# A nanobody against bacterial ribosomal protein uS15

The target was the bacterial small ribosomal subunit protein uS15.

Target sequence: MVLSVNDRKEIMGKFQASAADTGSPAVQVALITERIKYLSGHLKANPKDFAGERGLTKLVGQRKRLLSYLKKKDFAKYTQVTKELNLRK

Starting nanobody, numbered sequentially rather than by an antibody scheme: QVQLVESGGGLVQAGGSLRLSCAASGSSFSILEMGWYRQAPGKQRELVAVITSSGIKIYADSVEGRSTISSDNAKNTVYLQLSSLKPEDTAVYYCNAKAIGRRSPWELYGYWGQGTQVTVSS

Predicted complex (target, then binder):
């Protein structure tokens, strides 16, 4: 069978979608931090990318919520993650 | 697109060690994180370890202290060293990558390998 255009779009677009793909809160914070760094660099080179600016704001908010959750549920892991990611100074 | 190829699985006796490898290839991507997940029969896929592009490593509690994740960024390859293996570590181990495409730098794409079987005999 030949791979269709729809199959290729599903593969490219499905970062998602299932709960099995989320990872632990600590992993999610680490990933979001890498995304923030990448997007911040992109926006410095592309200051008129307003969709990217909105995306950066969403990522910062997501990370804040995950960190608040982690602080409540596993303070030792929260301390480790914030230290390793240099988020608490 | 990113393609992931796992290797290094197999049969090992309890107390033994294995080293898993996952090589990423493809075009038009920036990988921000790679890692390992596992799925035992009848269970949900669970995290084992991840490493970010900046070198941050995170381990599941079940393998902390007996696993090491590392990367060779020049080859887009990650390694998972497992030691002191237990029968409970028997599972299919899947490589995962989280990557950003060139045209949407704020959209994240996830990719999975086909998996490699690890079987730990008692």
């Amino acid at each position: 069978m030949v791979l269709s255009v729809n199959d290729r779009k599903e593969i490219m677009g499905k970062f998602q979608a299932s709960a099995a793909d989320t990872g632990s809160p600590a992993v999610q914070v680490a990933l979001i931090t890498e995304r923030i760094k990448y997007l911040s660099g992109h926006l410095k080179a592309n200051p008129k990318d307003f969709a990217g600016e909105r995306g950066l704001t969403k990522l910062v908010g997501q990370r804040k919520r995950l960190l608040s959750y982690l602080k409540k549920k596993d303070f030792a892991k929260y301390t480790q993650v914030t230290k390793e990611l240099n988020l608490r100074k | 697109q990113v393609q992931l190829v796992e290797s290094g699985g197999g049969l090992v006796q309890a107390g033994g060690s294995l080293r898993l490898s996952c090589a990423a290839s493809g075009s038009s991507f920036s990988i921000l994180e790679m890692g390992w997940y596992r799925q035992a029969p009848g269970k949900q896929r669970e995290l084992v370890a991840v490493i970010t592009s900046s070198g941050i490593k995170i381990y599941a509690d079940s393998v902390e202290g007996r696993s090491t994740i590392s990367s060779d960024n020049a080859k887009n390859t990650v390694y998972l060293q497992l030691s002191s293996l237990k029968p409970e570590d028997t599972a299919v181990y899947y490589c995962n990558a989280k990557a950003i495409g060139r045209r949407s730098p704020w959209e994240l794409y996830g990719y999975w390998g086909q998996g490699t079987q690890v079987t730990v005999s008692s």

All structures and changes in binding described here were predicted by computation, and none was measured experimentally.

## 1. Ser54 and Ile56

The nanobody variant with tyrosine in place of Ser54 and glutamate in place of Ile56 was strongly disfavored by the calculation, so the starting design remained the baseline. In the binder's CDR2 loop, Ser54 had hydrogen-bonded to target Glu34, while Ile56 lay against target Glu84 and Leu85. The variant could not be placed reliably. Crowding by tyrosine or repulsion between the new glutamate and target Glu84 may have been responsible.

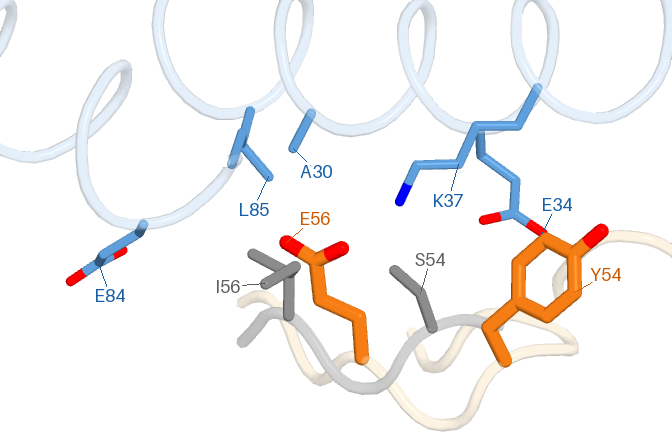
Tyrosine in place of Ser54 and glutamate in place of Ile56, with old side chains gray, new ones orange, and target residues including Glu34, Glu84 and Leu85 blue. The close-ups each come from a single predicted structure, whose polar contacts are dashed; the text counts only contacts that most of the models share.

## 2. Ser53 and Ile56

Arginine in place of Ser53, with valine in place of Ile56, was superior by the score and became the baseline. Arginine gave up serine's hydrogen bond to target Glu34 and only grazed that residue, while valine kept the nonpolar contact with target Leu85. However, binder Thr52 and the backbone of binder Ser54 gained hydrogen bonds to Glu34, suggesting that the loop as a whole sat better around the carboxylate.

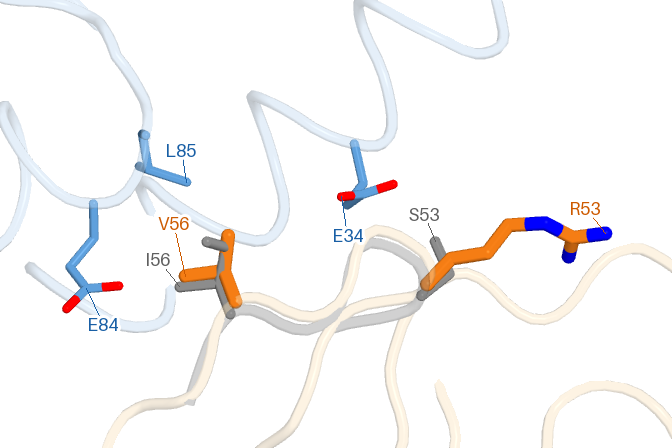
Arginine in place of Ser53 and valine in place of Ile56, with target Glu34, Glu84 and Leu85.

## 3. Arg53 and Lys98

The calculation disfavored serine in place of Arg53 combined with glutamine in place of Lys98, and the baseline stood. In a shifted pose, binder Ser53 regained its hydrogen bond to target Glu34, but the backbone of binder Ser54 lost its own. Position 98, in CDR3, traded contact with target Leu31 for a hydrogen bond to target Ser18. Either exchange could have caused the decline.

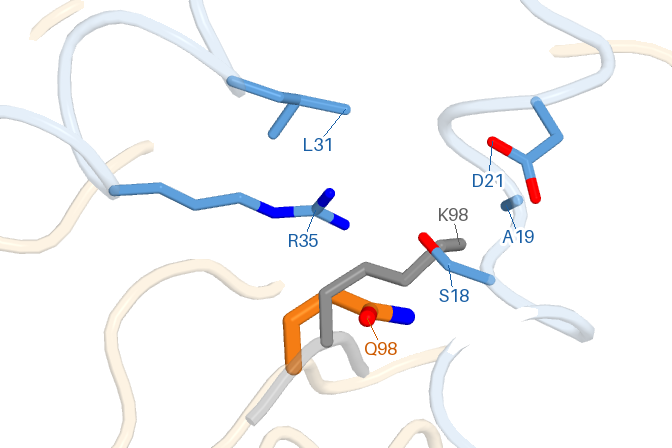
Glutamine in place of Lys98, with target Ser18, Ala19 and Leu31.

## 4. Leu32 and Tyr111

A variant with methionine in place of Leu32 and aspartate in place of Tyr111 was far inferior by the score and was discarded. Leu32, in CDR1, had rested against target Glu34 and Arg35, whereas methionine met target Tyr38 in a different pose. Binder position 111 had no consistent target contact before or after, although replacing its ring with a charge might have disturbed CDR3 itself.

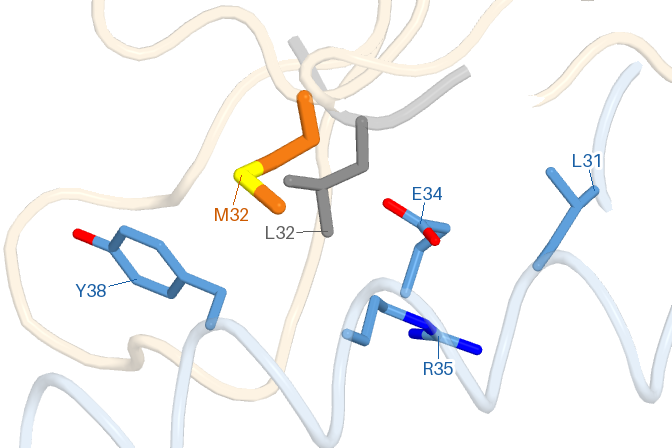
Methionine in place of Leu32, with target Glu34, Arg35 and Tyr38.

## 5. Gly110 and Tyr111

Tryptophan in place of Gly110, with phenylalanine in place of Tyr111, was heavily disfavored by the calculation and was not kept. Neither original residue had touched the target consistently, and the variant had no dependable pose, so contacts did not explain the loss. A bulky ring replacing glycine may have changed the shape of CDR3.

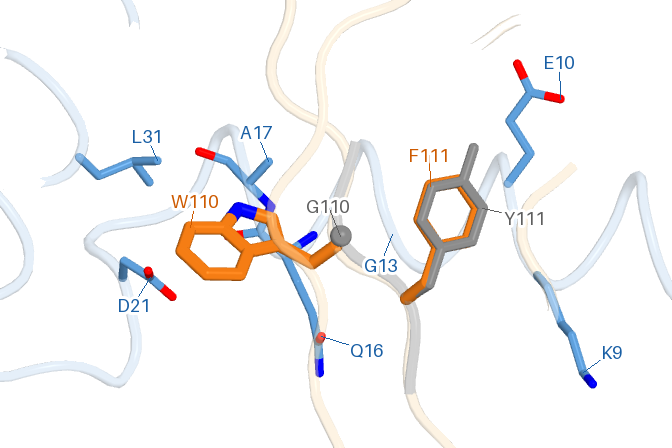
Tryptophan in place of Gly110 and phenylalanine in place of Tyr111, overlaid on the baseline pose with target Gln16, Ala17 and Asp21.

## 6. Leu32 and Ile100

With proline in place of both Leu32 and Ile100, the design was far inferior by the score, and the baseline held. Leucine had covered target Glu34 and Arg35, and isoleucine had leaned on target Tyr38. No trustworthy arrangement emerged for the variant. Proline restricts the backbone and lacks an amide hydrogen, so distorted loops may have compounded the loss of those side chains.

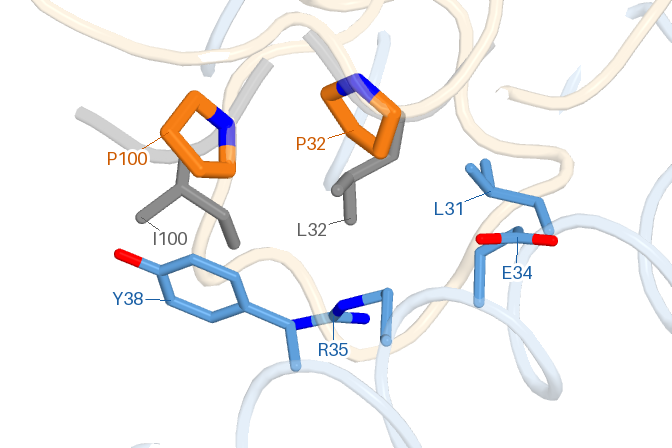
Proline in place of Leu32 and Ile100, overlaid on the baseline pose with target Glu34, Arg35 and Tyr38.

## 7. Ser30 and Leu32

Glycine in place of Ser30, with isoleucine in place of Leu32, was disfavored by the calculation and set aside. Glycine lost serine's contact with target Tyr38. Isoleucine touched target Leu31, Glu34 and Tyr38 but no longer Arg35, and binder Thr52 lost contact with target Ala30. Added flexibility or altered side-chain branching could have loosened the fit.

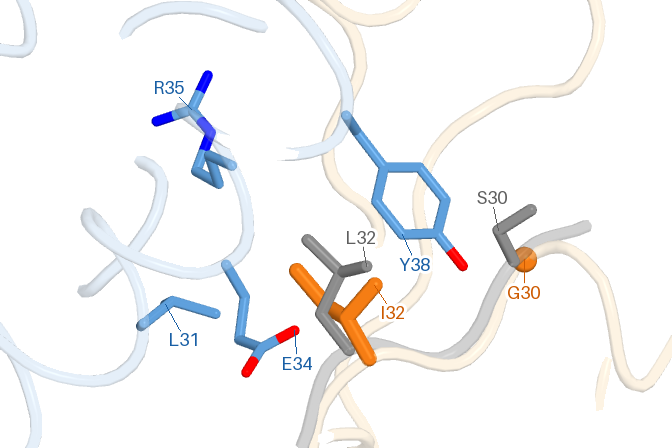
Glycine in place of Ser30 and isoleucine in place of Leu32, with target Leu31, Glu34, Arg35 and Tyr38.

## 8. Ser30 and Glu33

The calculation favored valine in place of Ser30 together with methionine in place of Glu33, and both mutations entered the baseline. Valine maintained the contact with target Tyr38. Methionine lay against target Leu31, as glutamate had, and also reached target Val27. Burying a carboxylate against hydrocarbon is costly, so methionine plausibly suited this patch better, although its effect was not separated from valine's.

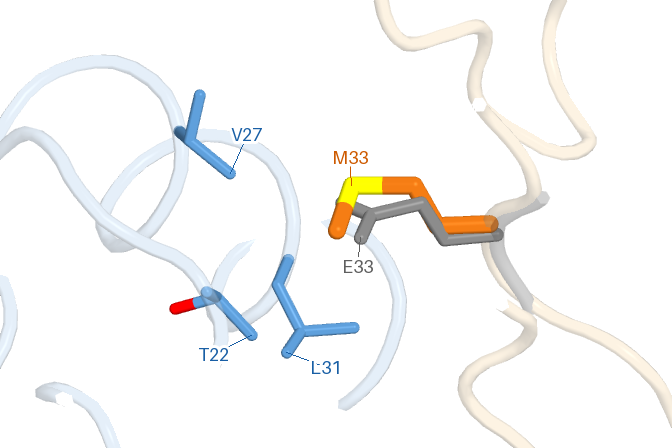
Methionine in place of Glu33, with target Thr22, Val27 and Leu31.

## 9. Lys98 and Trp106

Glutamine in place of Lys98, now paired with leucine in place of Trp106, was superior by the score, and both were carried forward. The pose shifted, and glutamine hydrogen-bonded to the backbone of target Ala19 while retaining contact with target Leu31. Leucine preserved the hydrogen bond from the binder's backbone to target Arg35 and settled against target Leu39, Gly52 and Gly55.

Helical glycines leave a shallow surface that leucine may have fitted more easily than tryptophan. Since the same glutamine appeared in the disfavored variant 3, any benefit from it could have depended on the surrounding sequence.

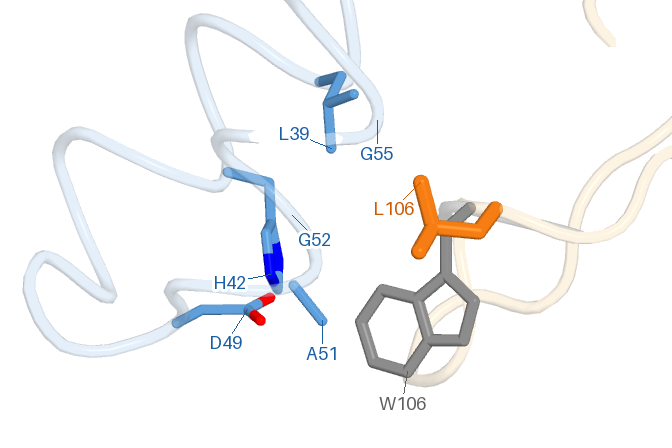
Leucine in place of Trp106, with target Leu39, Gly52 and Gly55.

## 10. Glu107 and Gly110

Glutamine in place of Glu107, with proline in place of Gly110, was about equal by the score, leaving the baseline unchanged. Binder position 107 had no lasting target contact in either form, and proline lost only glycine's glancing touch on target Ala19 and Ala20. Glycine's flexibility therefore seemed dispensable here.

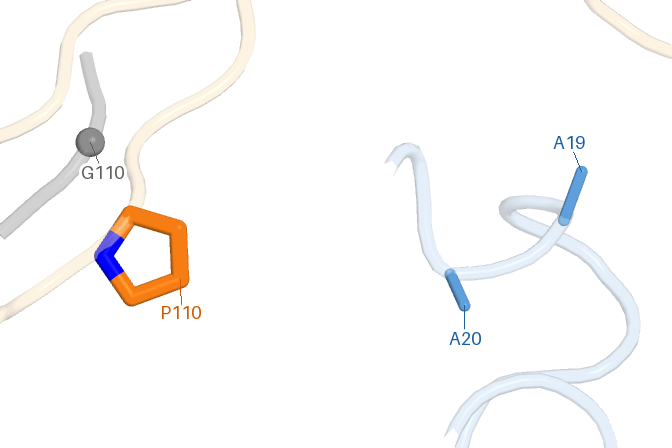
Proline in place of Gly110, with target Ala19 and Ala20.

## 11. Ser28 and Glu107

The calculation neither favored nor disfavored glycine in place of Ser28 with glutamine in place of Glu107, and neither was adopted. Both binder positions lacked steady contact with the target throughout, which probably explained why losing a hydroxyl and a charge mattered little.

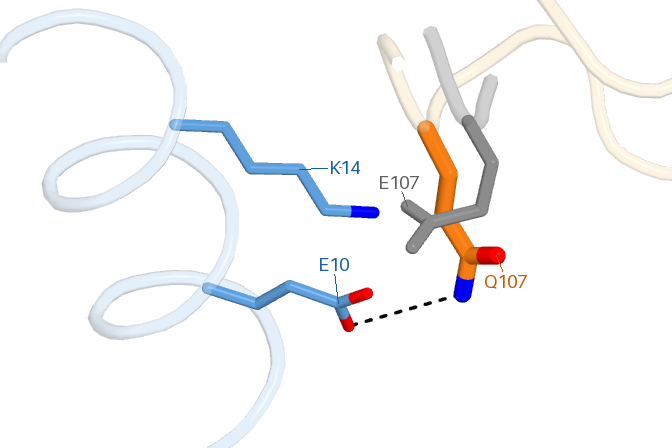
Glutamine in place of Glu107, with target Glu10 and Lys14.

## 12. Val30 and Ile100

Serine in place of Val30 and valine in place of Ile100 gave a variant comparable by the score, so the baseline stayed. Both residues still touched target Tyr38, and serine added a hydrogen bond to it. In the shifted pose, binder Leu32 also reached that ring. These gains may have offset the smaller nonpolar surface of the new side chains.

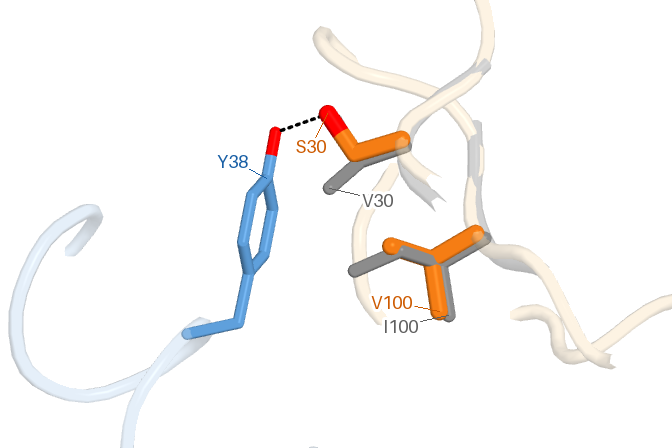
Serine in place of Val30 and valine in place of Ile100 beside target Tyr38, with the baseline binder overlaid on the new pose.

## 13. Thr52 and Ser54

Histidine in place of Thr52, with glycine in place of Ser54, was inferior by the score and was dropped. Histidine kept threonine's contacts with target Ala30 and Glu34, including the hydrogen bond, and added target Leu85. As the pose moved, binder Met33 met target Ala30 and binder Arg53 pressed against Glu34. Glycine, however, lost serine's hydrogen bonds to target Glu34 and Lys37. The extra packing apparently failed to repay these polar interactions, though histidine's bulk may also have been a burden.

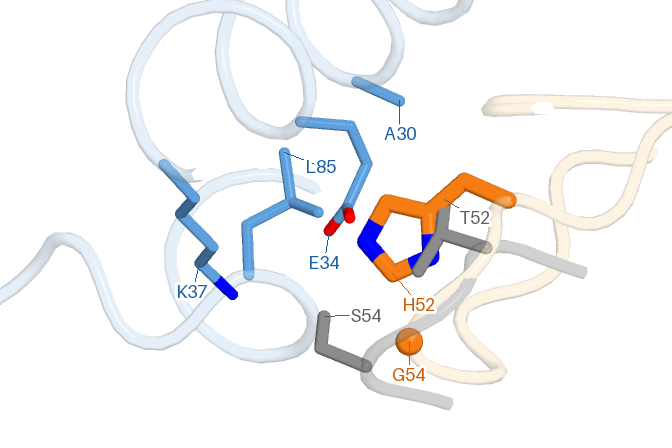
Histidine in place of Thr52 and glycine in place of Ser54, with target Ala30, Glu34, Lys37 and Leu85.

## 14. Val30 and Arg53

The calculation was essentially indifferent to serine in place of Val30 with lysine in place of Arg53, and the baseline was retained. Serine stayed against target Tyr38, which binder Leu32 also reached after a shift in pose. Lysine, like arginine, only brushed target Glu34. The repeated tolerance of serine suggested that valine had contributed less than methionine in variant 8.

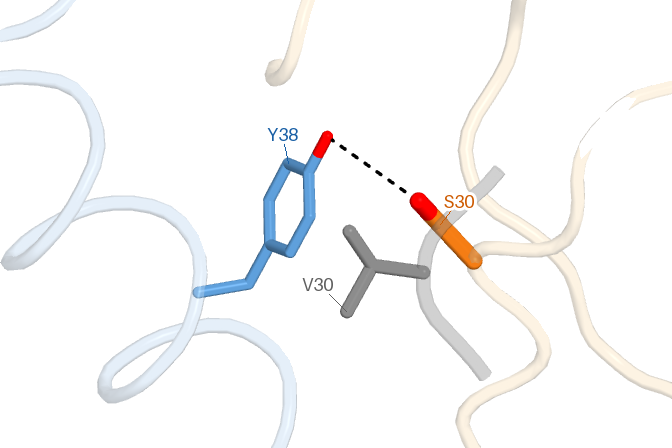
Serine in place of Val30, with target Tyr38.

## 15. Leu32 and Arg102

Phenylalanine in place of Leu32, with glutamine in place of Arg102, was disfavored by the calculation and was not kept. In a shifted pose, phenylalanine retained target Glu34 and Arg35 and added target Leu31 and Tyr38. Glutamine lost arginine's marginal contact with Tyr38. The contacts did not readily explain the decline, although the larger ring may have displaced the binder from a better fit.

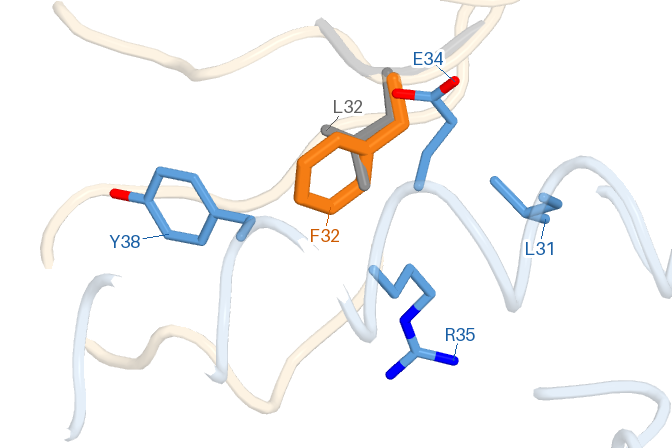
Phenylalanine in place of Leu32 beside target Leu31, Glu34, Arg35 and Tyr38, with the baseline binder overlaid on the new pose.

## 16. Ser28 and Arg53

Glycine in place of Ser28, with lysine in place of Arg53, was roughly level by the score and did not replace the baseline. Binder position 28 still had no consistent target contact, and lysine made the same faint approach to target Glu34 as arginine. Preserving a positive charge near that carboxylate may have been sufficient.

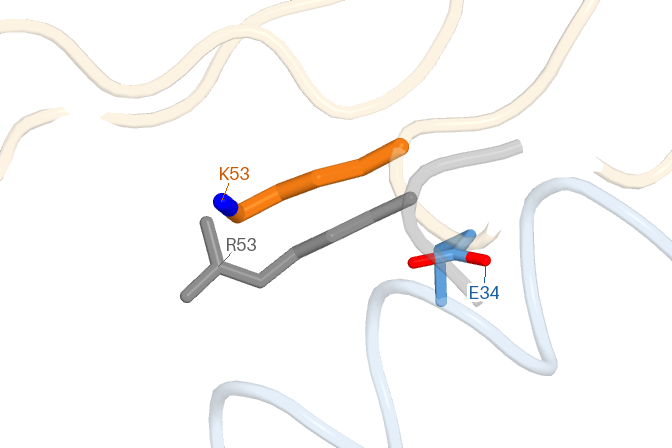
Lysine in place of Arg53, with target Glu34.

## The resulting design and what the predictions favored

Variant 9 was the best design overall, far superior to the start by the score and with a confidently predicted interface. It carried the new residues Val30, Met33, Arg53, Val56, Gln98 and Leu106.

Final sequence: QVQLVESGGGLVQAGGSLRLSCAASGSSFVILMMGWYRQAPGKQRELVAVITRSGVKIYADSVEGRSTISSDNAKNTVYLQLSSLKPEDTAVYYCNAQAIGRRSPLELYGYWGQGTQVTVSS

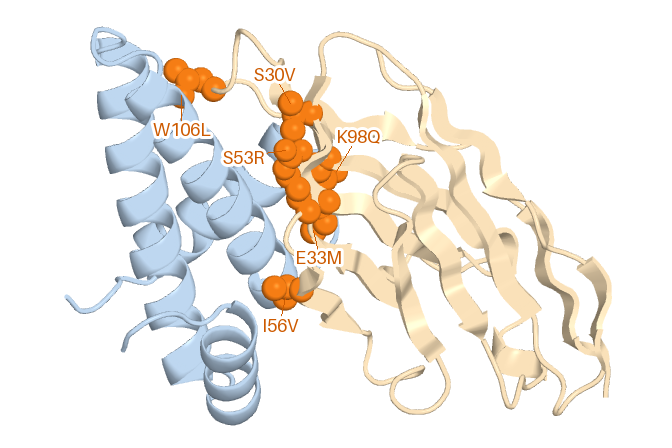
The final complex, with the target pale blue, the binder pale orange, and side chains that differ from the start shown as orange spheres.

The predictions favored nonpolar side chains along the target's helical surface. Binder Met33, Leu47, Val50 and Ile58 gathered around target Val27, while binder Met33 and Leu108 covered target Leu31. Binder Val30, Ile100 and Pro105 met target Tyr38, with serine tolerated at 30 and valine at 100. Aliphatic residues also featured at binder position 56, beside target Leu85, and at 106, against target Leu39, Gly52 and Gly55.

The favored polar contacts centered on the binder's small hydroxyl residues Thr52 and Ser54, both bonded to target Glu34 and the latter also to target Lys37. Either arginine or lysine served between them. Binder Gln98 bonded to the backbone of target Ala19, and Asp61 in the binder's framework formed a salt bridge with target Lys77.

The predictions argued against replacing binder Leu32, since every variant that did so fared worse, even with more contacts. They also disfavored variants that removed Ser54 or put glutamate at 56, proline at 100, tryptophan at 110 or another residue at 111. Because all mutations came in pairs, these cautions applied most firmly to the combinations tested.